# An antibody Fv against a Bacillaceae heavy-metal cation transporting ATPase

Target sequence, possibly one domain of the ATPase: MKEMTIFIKEATSEQPVQTLETILMKMDGIERALVDIEDGEVKITYNENQLSQEQIFLRIKQSGMHPSDGGQ

Starting Fv: VH: EVQLVESGGGLVQPGGSLRLSCAASGFDFLFANMHWVRQAPGKGLEWVASIYVFDGSTSYADSVKGRFTISADTSKNTAYLQMNSLRAEDTAVYYCARSERNALAYWGQGTLVTVSS VL: DIQMTQSPSSLSASVGDRVTITCRASQSINNYLAWYQQKPGKAPKLLIYSASNLQSGVPSRFSGSRSGTDFTLTISSLQPEDFATYYCQQNYYNQWTFGQGTKVEIK

Predicted complex (target, then binder):
Amino acid sequence: MKEMTIFIKEATSEQPVQTLETILMKMDGIERALVDIEDGEVKITYNENQLSQEQIFLRIKQSGMHPSDGGQ
Amino acid sequence: EVQLVESGGGLVQPGGSLRLSCAASGFDFLFANMHWVRQAPGKGLEWVASIYVFDGSTSYADSVKGRFTISADTSKNTAYLQMNSLRAEDTAVYYCARSERNALAYWGQGTLVTVSS
Amino acid sequence: DIQMTQSPSSLSASVGDRVTITCRASQSINNYLAWYQQKPGKAPKLLIYSASNLQSGVPSRFSGSRSGTDFTLTISSLQPEDFATYYCQQNYYNQWTFGQGTKVEIK
Repeated sequence: MKEMTIFIKEATSEQPVQTLETILMKMDGIERALVDIEDGEVKITYNENQLSQEQIFLRIKQSGMHPSDGGQ
Repeated sequence: EVQLVESGGGLVQPGGSLRLSCAASGFDFLFANMHWVRQAPGKGLEWVASIYVFDGSTSYADSVKGRFTISADTSKNTAYLQMNSLRAEDTAVYYCARSERNALAYWGQGTLVTVSS
Repeated sequence: DIQMTQSPSSLSASVGDRVTITCRASQSINNYLAWYQQKPGKAPKLLIYSASNLQSGVPSRFSGSRSGTDFTLTISSLQPEDFATYYCQQNYYNQWTFGQGTKVEIK
């Protein structure tokens, strides 16, 4: 298991957060996603044997959200 | 409503080839993980192959590596299993499945492949 | 290579009985285990995902639990429609492995 941290500008209100959680928690390889609604910080715990950070990032981007990483 | 419809099964001689199709609807196929699972008559379930449609990454059971190829065509919302160098032990019902949360949440009804002289 | 050892291979029980089926993984698979029901001539149906989560539309008499590498499917009160074969399945390392199945017969 690994953790990644990203910032999603839309993840600061209830409906976009619910959409994000629905997308992520249905993916194979996602263990947990924790959203800080105050700044849109999202901490994602995932199975690195099945899922890469790039696959997670691209999935969020394709949903119409605007993710940026804190270390990319 | 999620639907998965397999086709392309039939009778084939050993050493022959066959291509199975799985027509998918009711979900975003581009981001799907698609799978083939087979069941020999009177036997248990055996996973065969998987594909993440978006980037084309694949995995295979050791029993089929080098002989079978899973693929997907997003323009047709269809996954494929190309089966080459078929053997009698490949005789089975082949199910198409889609996973969510690391479990095979949706299944087709299967297509029978018989490999016999 | 991860093996899933499922037991028993078959059982007979009466309506109303508590039924327990176990799977043991040959190494740690975290919570990456699912349970399926299959009736004769039908495709499998997902019952439990992530070891203990009930799939939508599945009766609450079905439950799953984990203790280390040991996983249990429980049917709290067996119903006539629960006659089926049950499979566990793991996919922690991007290799999907099924148990050999447990056939449940209703007396």

Binder residues are marked HC (heavy chain) or LC (light chain) and numbered sequentially along each chain; unmarked residues belong to the target. All structures and binding effects here are inferred by computation, not observed.

At the start, HC CDR3 meets the target around Lys26, Asp28 and Gly29. HC CDR1 and CDR2 lie against the helix bearing Gln55, Leu58, Arg59 and Gln62, while the LC loops face Met1, Asn47, Asn49 and Gln50. Each mutant is made from, and compared with, the best design so far, called the incumbent.

## The CDR3 loops and LC CDR1

Problem: What happens with alanine in place of HC Arg101, threonine in place of HC Asn102 and asparagine in place of HC Ala103?

Solution: Predicted binding is greatly reduced, and no reliable pose emerges. In the incumbent, the HC Arg101 backbone hydrogen-bonds to Lys26 and Asp28, and HC Asn102 bonds to Asp28, Gly29 and Gln50. Disturbing this network may be costly, but the three substitutions cannot be separated here.

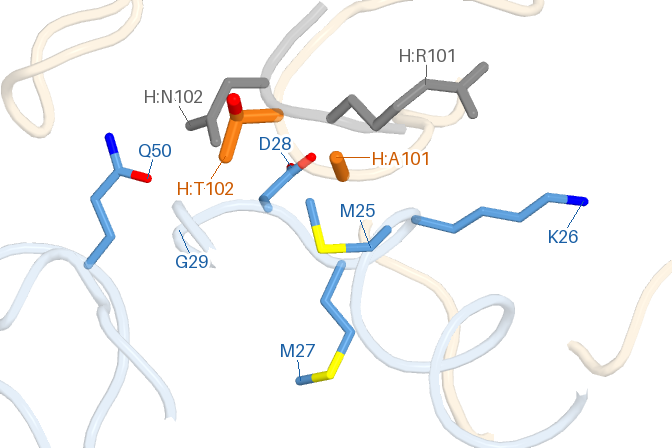
HC Ala101 and Thr102 on the earlier pose near Lys26, Asp28 and Gln50, with old side chains gray, new ones orange and target residues blue. These views use one predicted model apiece and draw its polar contacts as dashes; only those that persist from model to model count as bonds in the text.

Problem: What does histidine in place of LC Trp96 do?

Solution: Predicted binding is essentially unchanged, so the incumbent stays. Tryptophan only grazes Asp28 and histidine only grazes Gln50, suggesting that little depends on either ring.

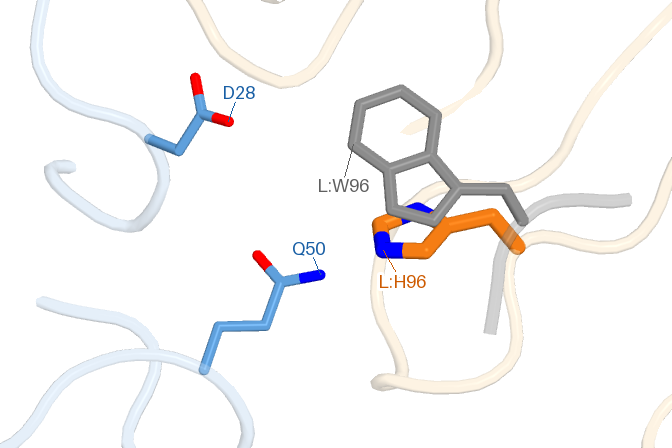
Histidine in place of LC Trp96, with Asp28 and Gln50.

Problem: How does leucine in place of HC Ser99 fare?

Solution: It sharply reduces predicted binding and leaves the pose uncertain. Serine hydrogen-bonds to Asp28. Leucine has no hydroxyl to offer and probably crowds the carboxylate with nonpolar bulk.

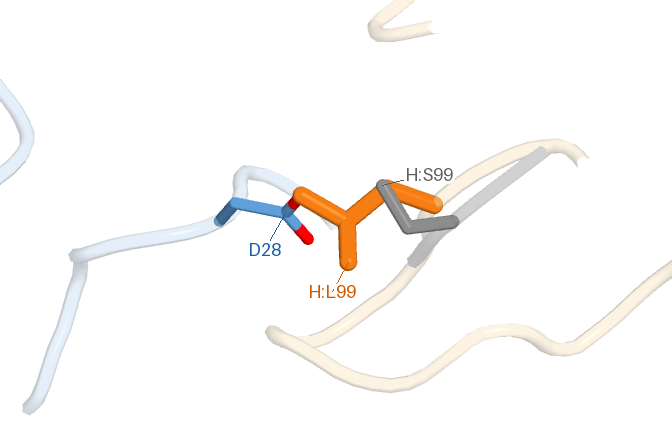
HC Leu99 on the earlier pose, with Asp28.

Problem: What follows from phenylalanine in place of LC Tyr32?

Solution: Predicted binding is improved, and this mutant becomes the incumbent. The ring still packs against Met1 and Asn47 but trades Gln50 for Gly29, while LC Tyr92 gains packing and a hydrogen bond with Met1. Removing the hydroxyl may let both rings settle better, outweighing hydrogen bonds lost elsewhere to Asp28 and Gln50.

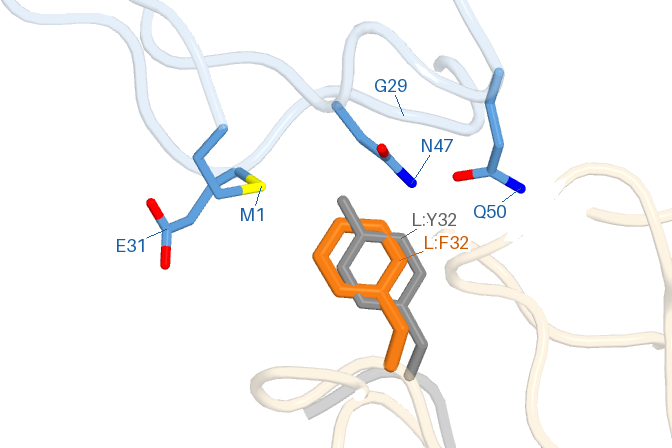
Phenylalanine in place of LC Tyr32, with Met1, Gly29, Asn47 and Gln50.

## Around the target's Met1 and Asp28

Problem: What is the effect of asparagine in place of LC Tyr92?

Solution: A large reduction in predicted binding follows. Tyrosine packs against Met1 and Asn47, hydrogen-bonds to the Met1 backbone, and uses its own backbone to bond to Asn47 and Asn49. Asparagine bonds only to Asn47, apparently a poor substitute for the ring's reach.

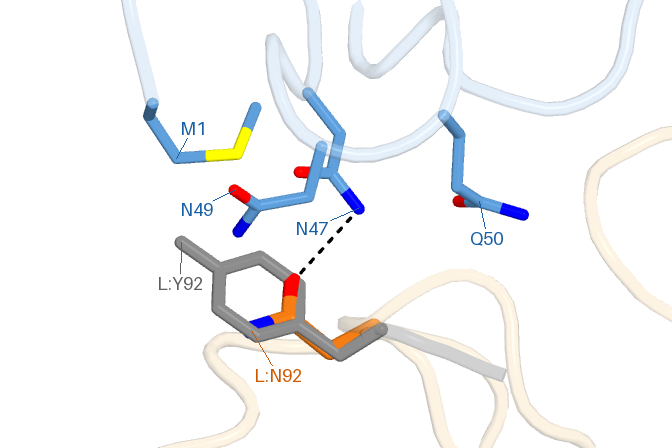
Asparagine in place of LC Tyr92, with Met1, Asn47 and Asn49.

Problem: And serine in place of LC Tyr92?

Solution: Predicted binding is reduced. Serine has a hydroxyl but is too short to reach Met1, and it merely brushes Asn47. New packing by LC Asn30 on Met1 and LC Tyr93 on Asn49 may soften the loss.

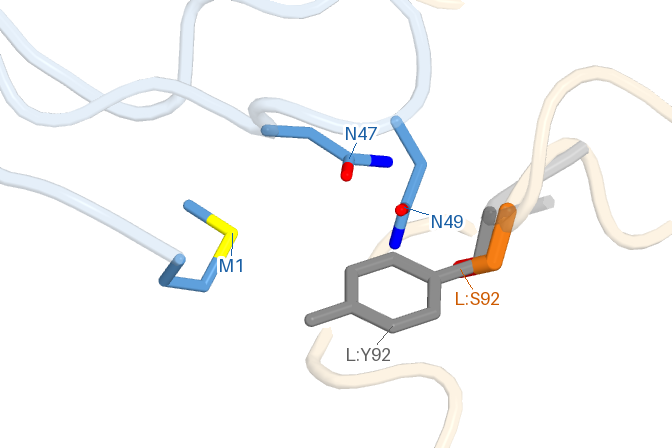
Serine in place of LC Tyr92, with Met1, Asn47 and Asn49.

Problem: What does asparagine in place of HC Ala103 do on its own?

Solution: Predicted binding is strongly reduced. Alanine scarcely touches Asp28, asparagine makes no lasting target contact, and HC Arg101 even gains contacts with Lys26, Asp28 and Glu31. The contacts do not explain the result; perhaps the larger side chain strains the loop.

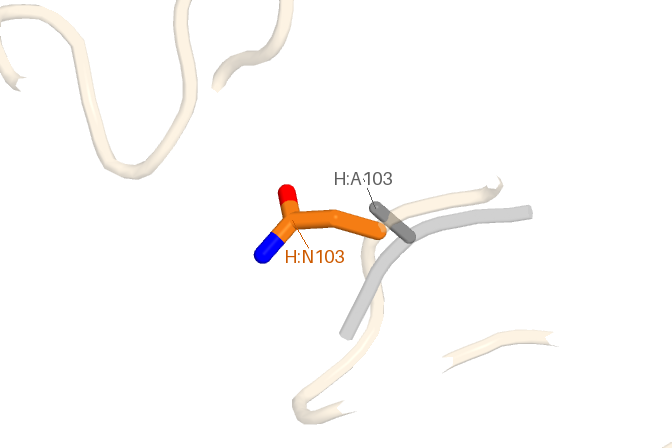
Asparagine in place of HC Ala103, with no target residue close enough to show.

Problem: How does a mutant fare with glutamate in place of HC Phe31, valine in place of HC Arg101 and serine in place of LC Asn94?

Solution: Predicted binding is much reduced, with no dependable pose. HC Phe31 packs against Arg59 and Gln62 in the incumbent, whereas the other two residues make only glancing contact. Losing the ring is a plausible cause, but it is not tested alone.

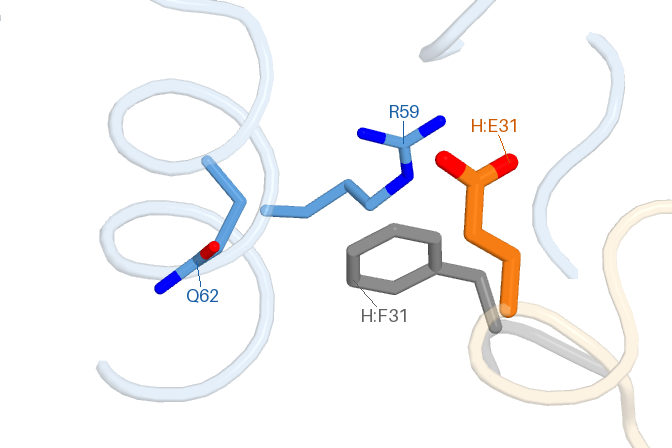
HC Glu31 on the earlier pose, with Arg59 and Gln62.

Problem: What comes of aspartate in place of HC Asn33?

Solution: The substitution greatly reduces predicted binding, and the model settles on no clear pose. Asparagine rests against Asp28. Aspartate has nearly the same shape, so repulsion between two carboxylates is the likely explanation.

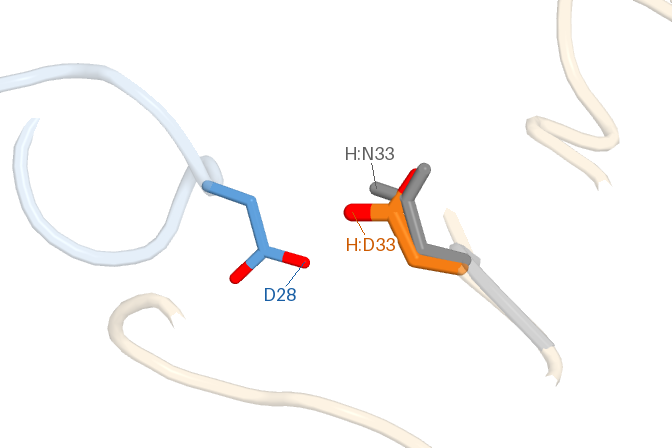
HC Asp33 on the earlier pose, with Asp28.

## HC CDR2 and the LC loops

Problem: What happens with glutamate in place of HC Asp55?

Solution: Predicted binding is reduced. The aspartate hydrogen-bonds to the target's Gln55, while glutamate only packs against it. The charge is the same, so the extra methylene probably spoils the bond's geometry.

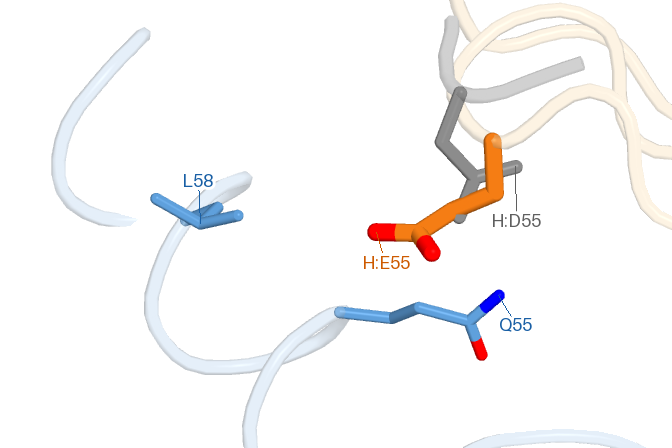
Glutamate in place of HC Asp55, with Gln55 and Leu58.

Problem: How does histidine in place of LC Tyr92 compare?

Solution: It reduces predicted binding. Histidine keeps the backbone hydrogen bond to Asn47 but loses the packing and the bonds to Met1 and Asn49, although HC Asn102 regains its bond to Gln50. Like asparagine and serine, this smaller ring seems unable to span the distance to Met1.

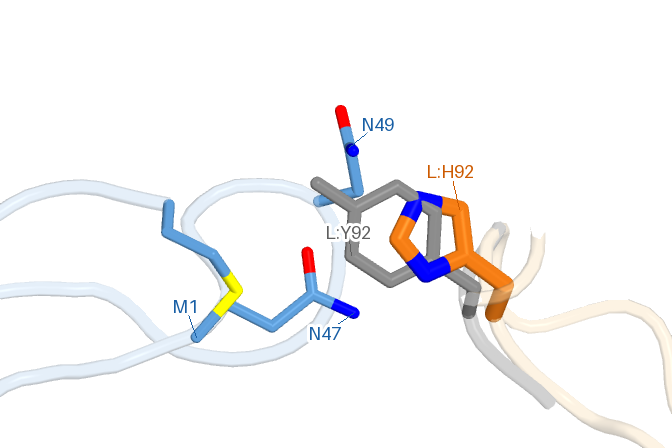
Histidine in place of LC Tyr92, with Met1, Asn47 and Asn49.

Problem: What results from tyrosine in place of LC Phe32, arginine in place of LC Asn91 and isoleucine in place of LC Tyr92?

Solution: Predicted binding is heavily reduced, and the pose is unresolved. The mutant undoes the earlier gain at LC 32, removes the LC 92 ring and adds a long, charged side chain where the LC Asn91 backbone bonds to Gln50. Any of these could contribute.

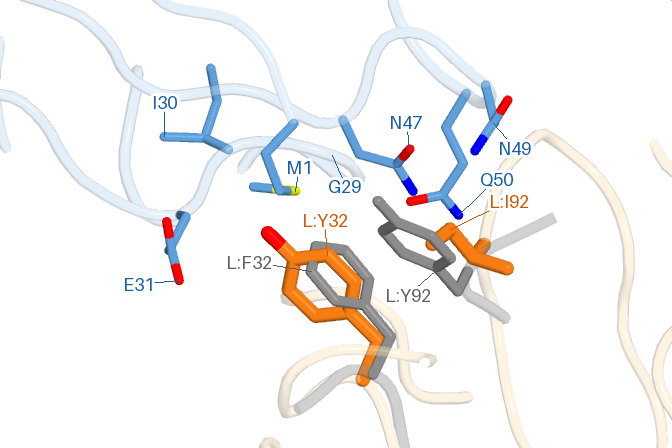
LC Tyr32 and Ile92 on the earlier pose, with Met1, Gly29, Asn47 and Gln50.

Problem: What about leucine in place of LC Asn91?

Solution: Predicted binding is about the same, and the incumbent is kept. The backbone bond to Gln50 gives way to light contact with Asn47 and Gln50, while HC Asn33 gains a hydrogen bond to Asp28. The asparagine side chain appears dispensable.

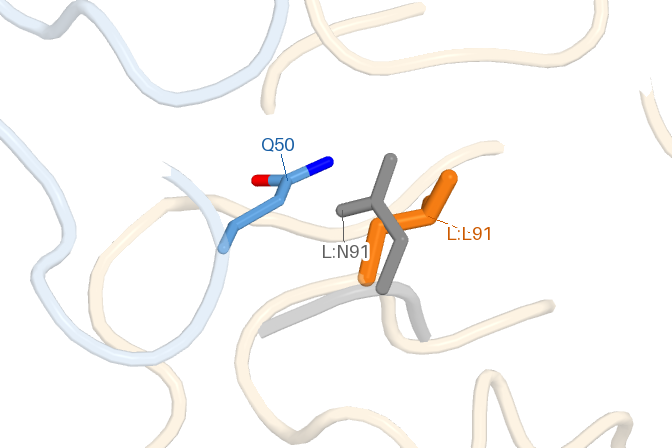
Leucine in place of LC Asn91, with Gln50.

Problem: What does glutamate in place of HC Tyr52 do?

Solution: Predicted binding is reduced, and the Fv adopts a different pose. Tyrosine lightly touches Met27, Gln55 and Arg59; glutamate instead forms a salt bridge with Lys61. That new pair belongs to another arrangement and apparently cannot make up for leaving the original one.

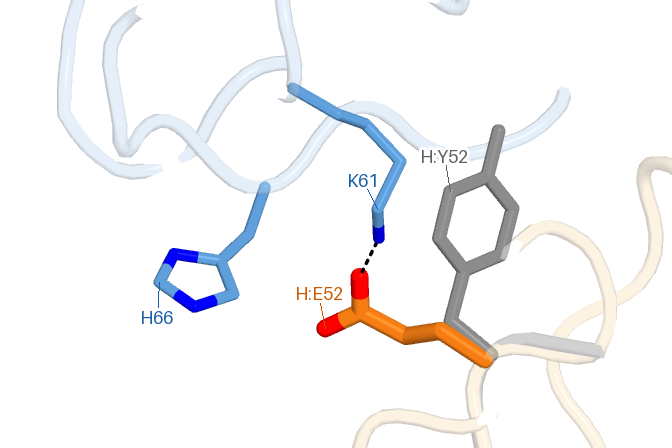
Glutamate in place of HC Tyr52, with Lys61 and His66 and the old binder laid onto the new pose.

Problem: How does a mutant fare with leucine in place of HC Phe54, threonine in place of HC Ser57 and tryptophan in place of LC Asn91?

Solution: Predicted binding is improved, and all three substitutions enter the incumbent. HC Leu54 packs against Leu58, Arg59 and Gln62, where phenylalanine engaged only Gln62. HC Thr57, like serine, just brushes Gln55, and LC Trp91 swaps the backbone bond to Gln50 for light contacts. HC CDR3 also gains contacts with Lys26, Asp28 and Gln50. Branched leucine may fit the helix better, but no single substitution can be credited.

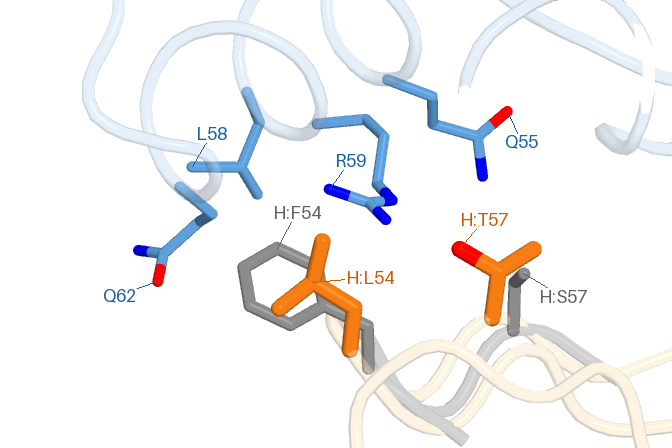
HC Leu54 and Thr57 in place of Phe54 and Ser57, with Gln55, Leu58, Arg59 and Gln62.

## The heavy-chain loops

Problem: What is the effect of lysine in place of HC Tyr52?

Solution: Predicted binding is sharply reduced. Tyrosine now packs against Gln55, whereas lysine hydrogen-bonds to Gln55 and the Gln50 backbone. The pose shifts: despite some new packing, HC Leu54 loses Leu58 and Gln62, and HC Asn102 loses Gly29. Since either charge at HC 52 moves the Fv, the neutral ring probably helps to seat it.

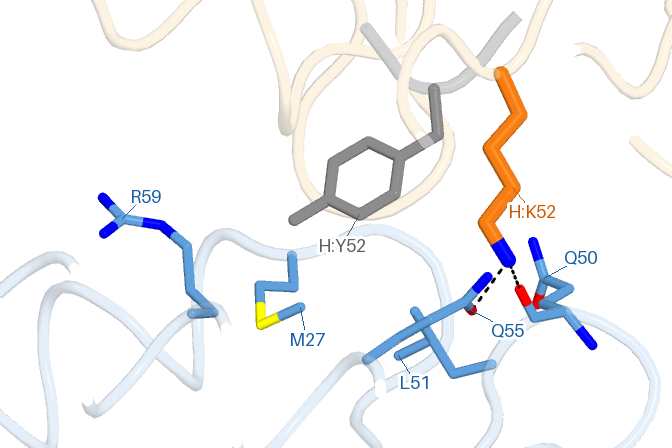
Lysine in place of HC Tyr52, with Met27, Gln50, Gln55 and Arg59.

Problem: What follows from glycine in place of HC Ala103?

Solution: This mutant improves predicted binding and becomes the incumbent. Alanine has no lasting target contact here, and glycine only skims Asp28. LC Trp91 gains a backbone hydrogen bond to Asn47, while HC Glu100 stops packing against Lys26. The benefit is probably indirect: a loop with little room at this position would favor glycine and resist asparagine.

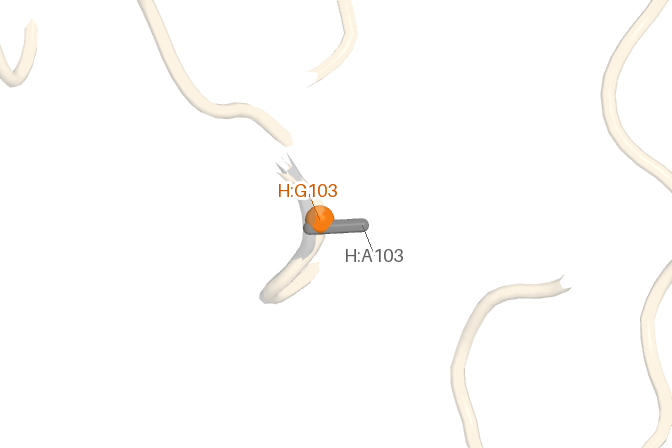
Glycine in place of HC Ala103, with no target residue close enough to show.

Problem: What happens with threonine in place of HC Asp55, methionine in place of HC Ser99 and lysine in place of HC Arg101?

Solution: Predicted binding is greatly reduced, and no trustworthy pose is found. The original residues hydrogen-bond to Gln55, Asp28 and Lys26. Methionine may crowd Asp28, as leucine seemed to, but the individual effects are unknown.

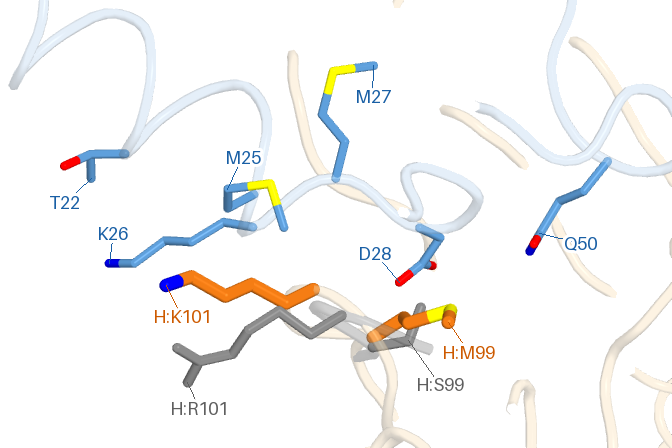
HC Met99 and Lys101 on the earlier pose, with Lys26, Met27 and Asp28.

## What this target wants from a binder

The best design carries HC Leu54, Thr57 and Gly103 with LC Phe32 and Trp91. Its predicted binding is greatly improved over the start, and its interface is modelled with confidence.

Final Fv: VH: EVQLVESGGGLVQPGGSLRLSCAASGFDFLFANMHWVRQAPGKGLEWVASIYVLDGTTSYADSVKGRFTISADTSKNTAYLQMNSLRAEDTAVYYCARSERNGLAYWGQGTLVTVSS VL: DIQMTQSPSSLSASVGDRVTITCRASQSINNFLAWYQQKPGKAPKLLIYSASNLQSGVPSRFSGSRSGTDFTLTISSLQPEDFATYYCQQWYYNQWTFGQGTKVEIK

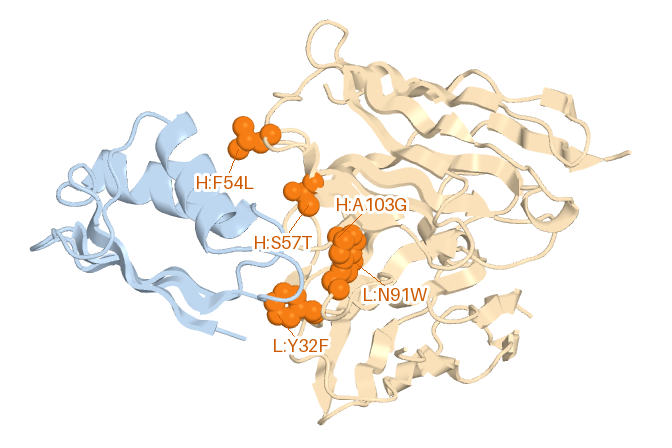
The final complex, with the target pale blue, the binder pale orange and side chains that differ from the start as orange spheres.

Around Asp28, the predictions favor small, neutral hydrogen-bonding partners: HC Asn33 and Ser99, joined by HC Asn102 and the HC Arg101 backbone. Those last two are changed only in combinations, so their side-chain needs are less certain. Glycine is preferred at HC 103.

Near Met1 and Asn47, they favor aromatic rings: phenylalanine at LC 32 and tyrosine at LC 92. LC 91 and 96 appear more tolerant.

Along the helix, the favored design packs HC Phe31 and Leu54 against the Leu58, Arg59 and Gln62 patch, and meets Gln55 with the HC Tyr52 ring and hydrogen bonds from HC Asp55 and Thr57.

The predictions argue against negative charge at HC 33, bulk at HC 99 or 103, either charge at HC 52, a longer acid at HC 55 and smaller side chains at LC 92.